# Mutating a minibinder against a YgiT-type zinc finger protein

Our target was a YgiT-type zinc finger protein: MQRKRKNMMDTCIWCKNSKLRDGETDIEVNIAGEVVIFPGIKCKICPECGEKYYDADSEQQKHIDEITHRLHTHYKSLHLRRKLSRSGDSLLLRIPRDVEREYGLNENIEVEISAYDKKKIIIEVV

The starting minibinder: MTKKEKLKKLFEKKEEIEEKYDFEFLEVNKIYIDGELSYAQFVFKDENGNKFLITIYNFEDGSFKKKIFLFN

All structures and binding changes here were computed predictions, not measurements.

## Asp34Leu, Lys51Glu and Ile68Gln

Together, binder mutations Asp34Leu, Lys51Glu and Ile68Gln left predicted binding about the same. On strand 1, Leu34 gave up a salt bridge to target Lys76, while on strand 3, Glu51 paired with target Arg3 and Arg5. On strand 4, Gln68 traded contact with target Ile13 for hydrogen bonds to Glu51 and Lys52. Gains and losses may have cancelled, and the starting design remained the incumbent.

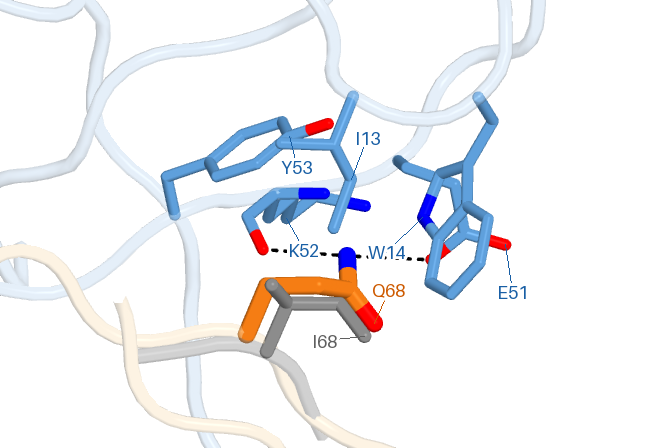
Ile68Gln near target Ile13, Trp14, Glu51 and Tyr53, with the old side chain gray, the new one orange and target residues blue. Dashes in these pictures mark polar contacts in a single prediction; the description keeps to bonds found in a majority of the models.

## Glu47Lys, Phe69Tyr and Phe71Glu

Glu47Lys, Phe69Tyr and Phe71Glu made a poorer predicted binder. Tyr69, on strand 4, still lay against target Tyr54, Ala56 and Gln61. In the loops, position 47 lost a marginal contact with target Lys16, and Glu71 grazed target Asp57. Like charges may have repelled there, but no mutation was isolated.

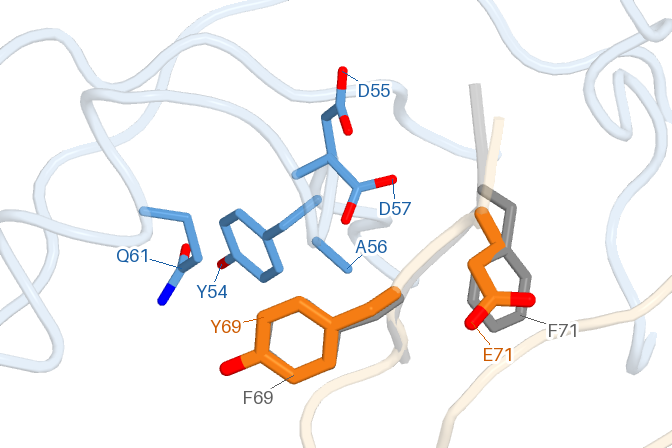
Phe69Tyr and Phe71Glu beside target Tyr54, Ala56, Asp57 and Gln61.

## Tyr39Gln, Phe52Asn and Phe69Tyr

The calculation strongly disfavored Tyr39Gln, Phe52Asn and Phe69Tyr, and found no reliable binding arrangement. Previously, Tyr39 on strand 2 had hydrogen-bonded to target His69, and Phe52 on strand 3 had covered target Met9 and Ile13. A small polar asparagine would plausibly suit that greasy patch poorly.

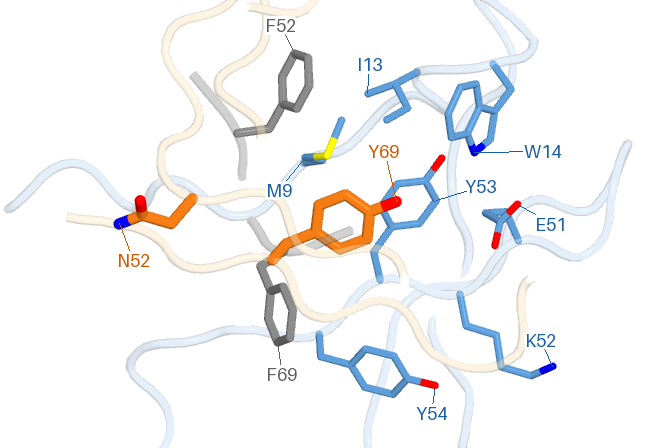
Phe69Tyr and Phe52Asn with target Met9, Ile13, Tyr53 and Tyr54.

## Leu37His, Phe52Ser and Phe69Ile

Leu37His, Phe52Ser and Phe69Ile were predicted to destabilize the complex severely, again leaving its geometry uncertain. Leu37, on strand 2, had rested against target His72. With both phenylalanines also replaced, nonpolar contacts across the interface were probably disturbed at once.

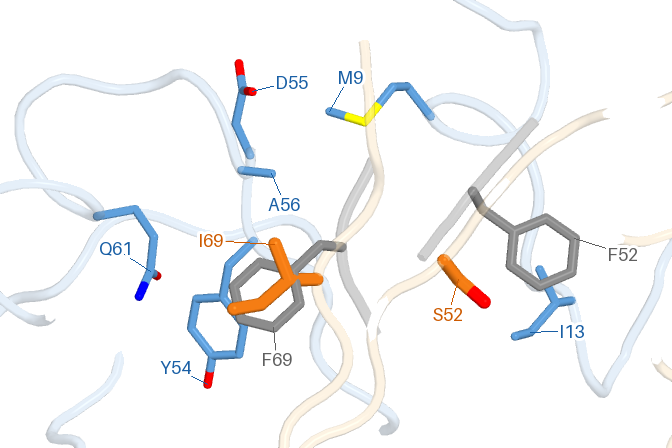
Phe69Ile and Phe52Ser near target Met9, Ile13, Tyr54 and Gln61.

## Lys66His

Lys66His produced a better predicted binder and became the incumbent. This strand 4 lysine had made no lasting contact, whereas histidine leaned against target Glu51 and hydrogen-bonded to it. The less flexible ring may have held its donor in place more readily. The gain came even though binder Asp34 lost its salt bridge and Tyr39 its hydrogen bond.

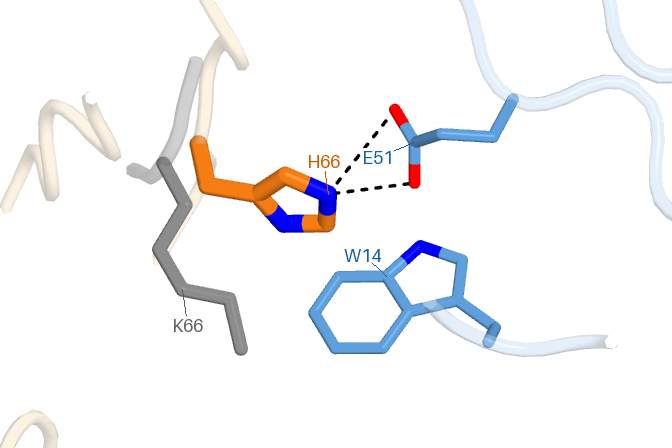
Lys66His beside target Trp14 and Glu51.

## Ile17Ala, Glu36His and Phe69Leu

Combining Ile17Ala, Glu36His and Phe69Leu was predicted to weaken binding. On helix 1, alanine no longer reached target Trp14, and Leu69 lost target Tyr54. Loop residue 36 moved from target Ala32 to Tyr75 and His79, apparently without making up for the lost packing against two aromatic rings.

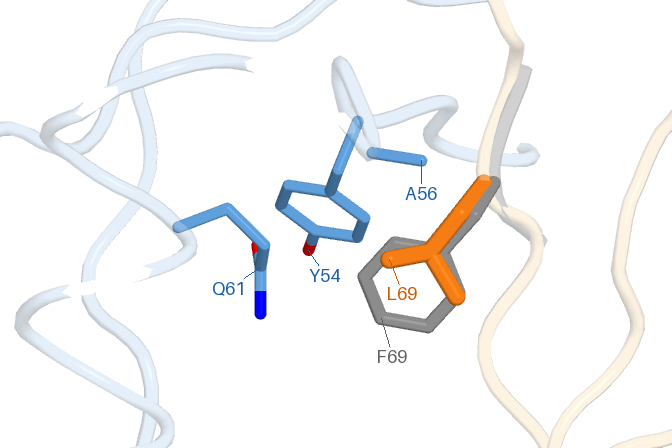
Phe69Leu with target Tyr54, Ala56 and Gln61.

## Lys67Gln, Leu70Val and Phe71Met

Lys67Gln, Leu70Val and Phe71Met gave a much poorer predicted binder, docked differently. Leu70, on strand 4, had touched target Met9 and Tyr53 and paired its backbone with Tyr54 and Ala56. Val70 instead paired with target Ile37 and met Phe38 and Ile67. Gln67 lost target Tyr54, and Met71 found no steady partner. The original strand pairing seemed sensitive to this stretch's side chains.

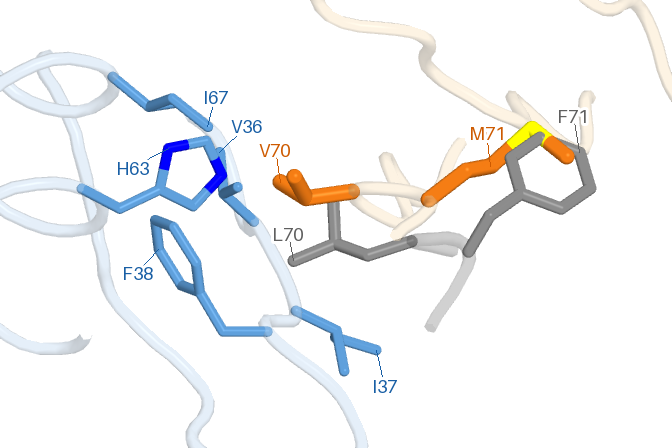
Leu70Val and Phe71Met near target Ile37, Phe38 and Ile67, with the old binder laid onto the new pose.

## Lys51Glu

Lys51Glu on its own made little difference to predicted binding. Where lysine had no stable partner, glutamate formed salt bridges with target Arg3 and Arg5. Such pairs near a chain end may be too mobile and solvent-exposed to contribute much. We kept the incumbent.

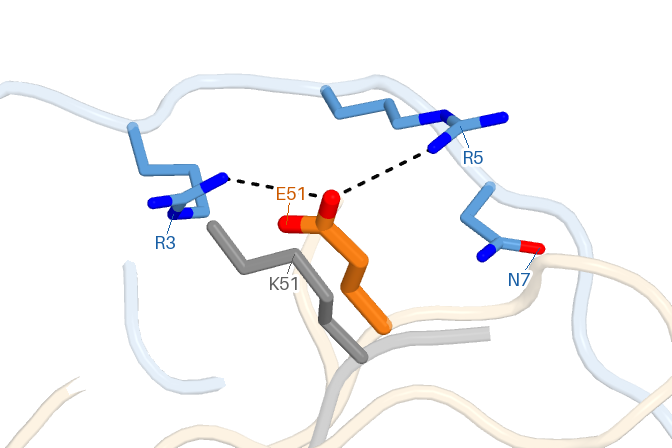
Lys51Glu near target Arg3, Arg5 and Asn7.

## Ile68Val

With Ile68Val, the calculation was essentially unchanged, so the incumbent stayed. Valine preserved the contacts with target Ile13, Trp14, Glu51 and Tyr53, along with the backbone pairing to Tyr54. Both side chains are branched and suit strands, and isoleucine's extra carbon appeared dispensable.

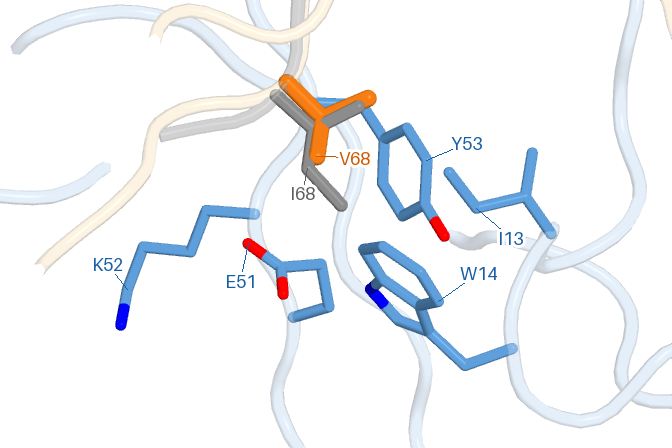
Ile68Val among target Ile13, Trp14, Glu51 and Tyr53.

## Phe69Val

Phe69Val was predicted to weaken binding sharply. Valine still touched target Tyr54 and Ala56, but fell short of Gln61. This single mutation suggested that the site needed phenylalanine's reach and broad face. Notice how differently two neighboring positions responded to valine.

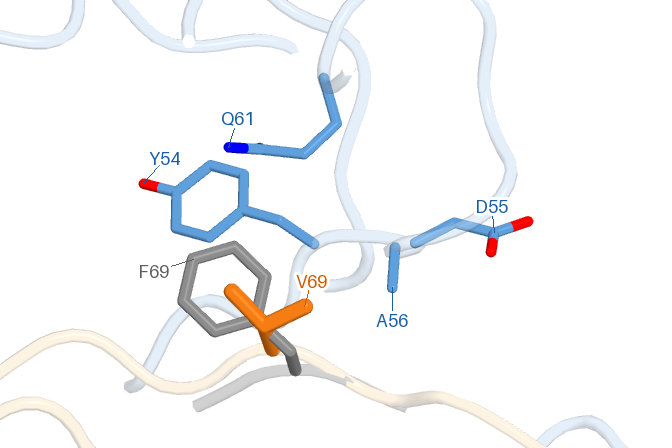
Phe69Val beside target Tyr54, Ala56 and Gln61.

## Lys51Glu, Phe52Tyr and Ile68Val

Lys51Glu, Phe52Tyr and Ile68Val together were favored by the calculation, and all three joined His66 in the new incumbent. Glu51 formed a salt bridge with target Arg5 and a backbone hydrogen bond with Asn7. Tyr52 kept target Ile13 but lost Met9, Val68 kept its predecessor's contacts, and binder Asp34 regained target Lys76. Because Lys51Glu and Ile68Val had each been neutral, the gain could have come from the tyrosine or from the combination.

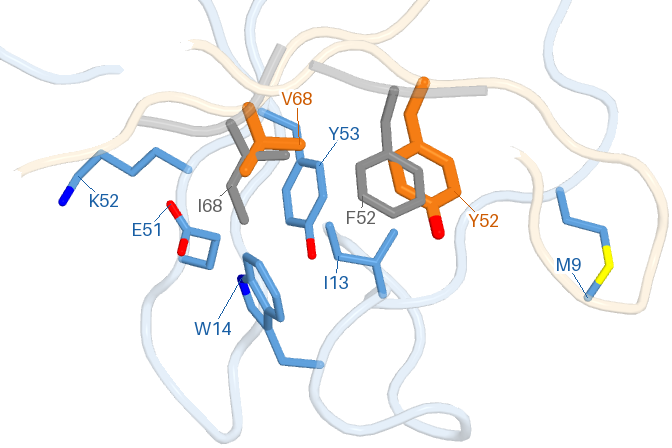
Ile68Val and Phe52Tyr with target Met9, Ile13, Trp14 and Tyr53.

## Asn29Glu, Asp34Glu and Asn50Glu

The variant carrying Asn29Glu, Asp34Glu and Asn50Glu was a poorer predicted binder. Yet Glu29, on strand 1, gained a salt bridge to target Arg5, and Glu34 retained the one to Lys76. On strand 3, Glu50 extended asparagine's hold on target Met8 and Met9 to include Asn7. These richer contacts did not explain the decline.

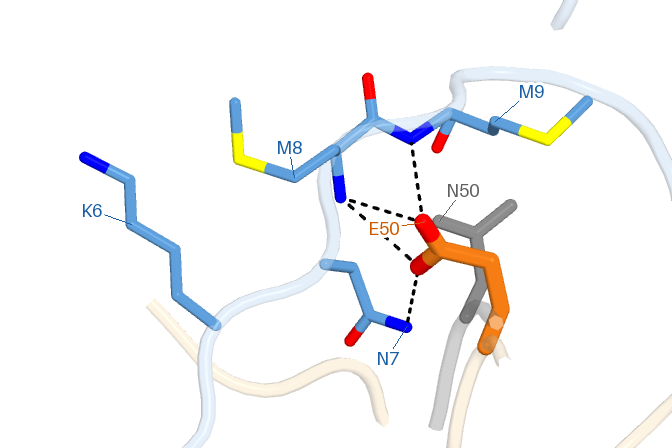
Asn50Glu beside target Asn7, Met8 and Met9.

## Gln41Asn

Gln41Asn was disfavored by the calculation, although neither side chain at this strand 2 position steadily touched the target. Elsewhere, binder Tyr32 lost its packing against target His69, and Asp34 lost its backbone hydrogen bond to His72. The effect was presumably indirect, perhaps because asparagine suits strands less well.

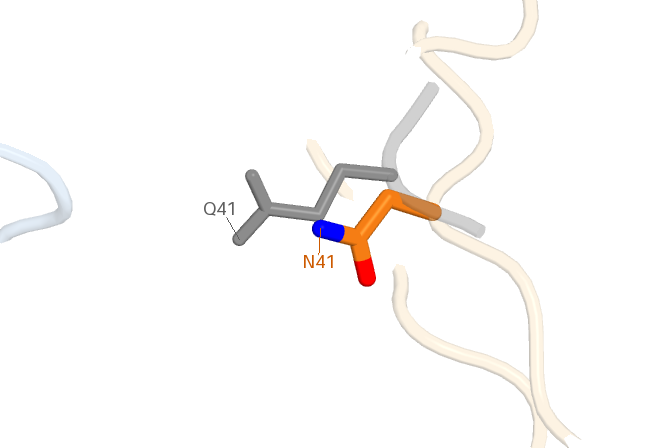
Gln41Asn, with no target residue close enough to be drawn.

## Asp34Glu

Taken alone, Asp34Glu was predicted to destabilize the complex. The backbone hydrogen bond to target His72 survived, but the Lys76 salt bridge disappeared, and binder Leu37 lost target Ile31, Thr68 and His69. That bridge was unlikely to be the whole story, since the earlier Glu34 variant kept it and also declined. The longer side chain may simply have fitted this spot less well.

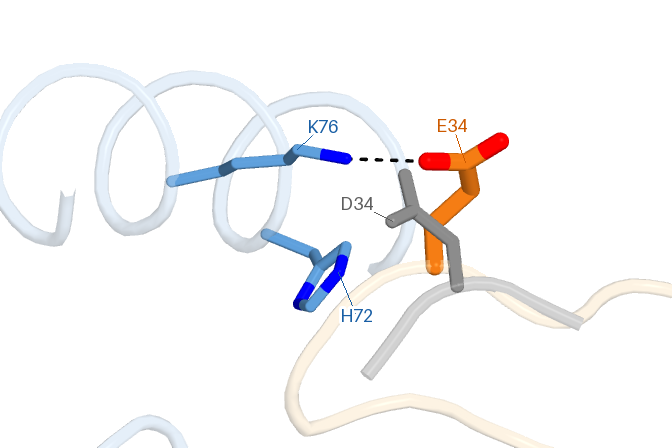
Asp34Glu with target His72 and Lys76.

## Tyr39Trp, Lys67Asn and Phe71Ile

Tyr39Trp, Lys67Asn and Phe71Ile yielded a far poorer predicted binder, which could not be placed with confidence. Tyr39 had hydrogen-bonded to target His69, Phe71 had rested against target Arg5 and Ala56, and Lys67 had only brushed target Ile27. Losing the hydroxyl or the phenyl ring could have mattered, but the effects could not be separated.

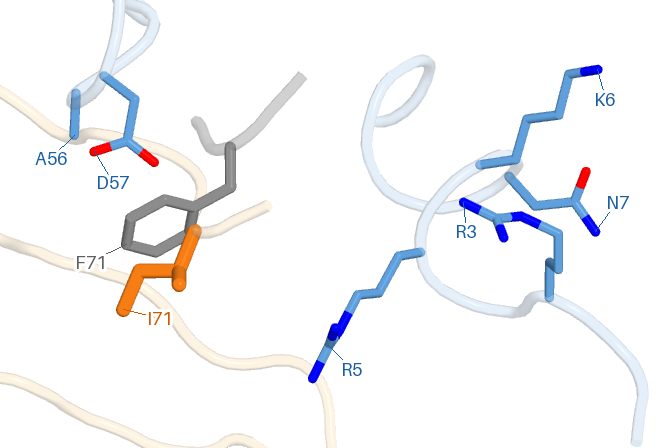
Phe71Ile near target Arg5, Asn7, Ala56 and Asp57.

## Ile54Ala, Val68Phe and Leu70Val

Ile54Ala, Val68Phe and Leu70Val were heavily disfavored, and no dependable complex emerged. Ile54, on strand 3, had touched target Trp14, while Val68 and Leu70 had flanked target Tyr53. Phenylalanine might have crowded position 68, while the smaller replacements might have left gaps. Both variants containing Val70 had now fared badly, though neither isolated it.

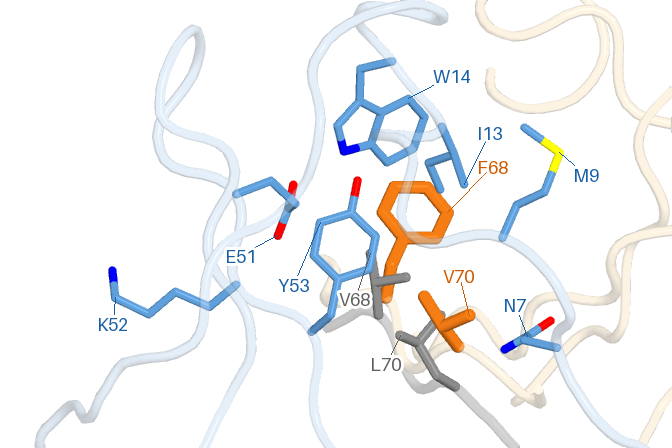
Leu70Val and Val68Phe near target Met9, Ile13, Trp14 and Tyr53, with the variant laid onto the earlier design's pose.

## Phe11Tyr, Tyr52Phe and Lys67Arg

Phe11Tyr, Tyr52Phe and Lys67Arg were predicted to strengthen binding, and this variant became the incumbent. Arg67 hydrogen-bonded to the backbone of target Glu28, a job suited to its long, donor-rich side chain. The restored Phe52 recovered target Met9, as did binder Leu70. Position 11, on helix 1, stayed off the interface. No one mutation could claim the gain, but Tyr52 was evidently not essential.

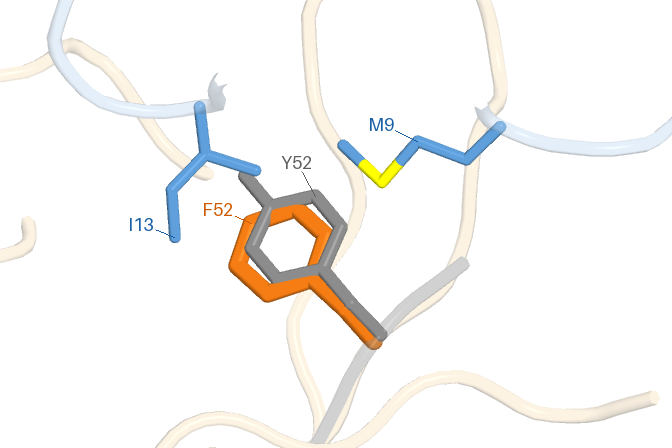
Tyr52Phe beside target Met9 and Ile13.

## Glu24Thr, Asn29Glu and Asn50Glu

Glu24Thr, Asn29Glu and Asn50Glu left predicted binding roughly level, and the incumbent stood. Positions 24 and 29, on strand 1, had no lasting target contact before or after. Glu50 stayed against target Met9 and added a hydrogen bond to the Met8 backbone. This hinted that Asp34Glu had driven the earlier decline with Glu29 and Glu50, although the background differed.

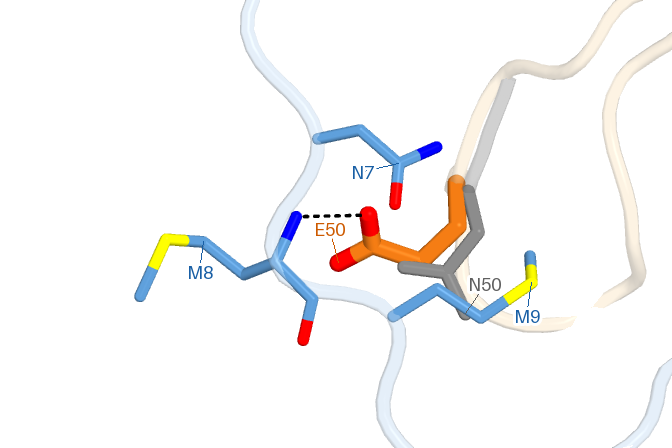
Asn50Glu with target Asn7, Met8 and Met9.

## What the predictions favored

The best design carried Phe11Tyr, Lys51Glu, Lys66His, Lys67Arg and Ile68Val. It was a far better predicted binder than the start, with a confidently modelled interface.

Its sequence was: MTKKEKLKKLYEKKEEIEEKYDFEFLEVNKIYIDGELSYAQFVFKDENGNEFLITIYNFEDGSFKHRVFLFN

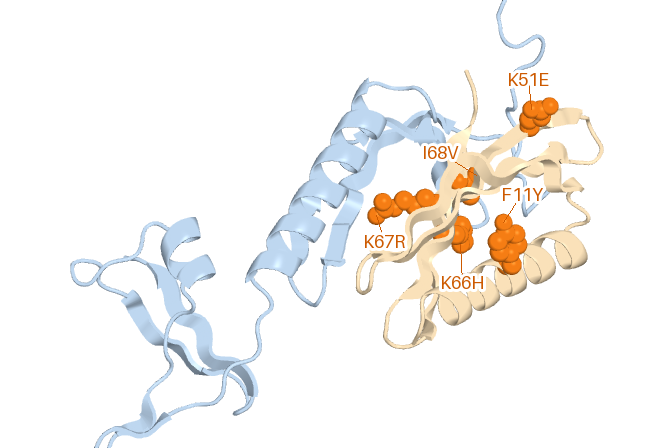
The whole final complex, with the target pale blue, the binder pale orange and side chains that differ from the start as orange spheres.

So what did this target want? The predictions favored a binder strand whose residues 68 and 70 paired with the backbone of target Tyr54 and Ala56. Valine or isoleucine suited position 68, leucine 70, and phenylalanine 69, where it reached target Gln61. Alongside them, the best design offered hydrogen-bond donors, His66 to target Glu51 and Arg67 to the Glu28 backbone.

The favored designs also covered target Met9, Ile13 and Trp14 with an aromatic residue at 52, supported by binder Ile17, Tyr21, Phe23 and Ile54. Binder Tyr32, Asp34, Leu37 and Tyr39 met the target's helical surface around His69 and His72.

The clearest mutations to avoid were Phe69Val, Asp34Glu and Gln41Asn. Small polar residues at 52, valine at 70 and phenylalanine at 68 were suspect, though tested only in combinations. Extra salt bridges to the target's N-terminal arginines brought no predicted gain by themselves.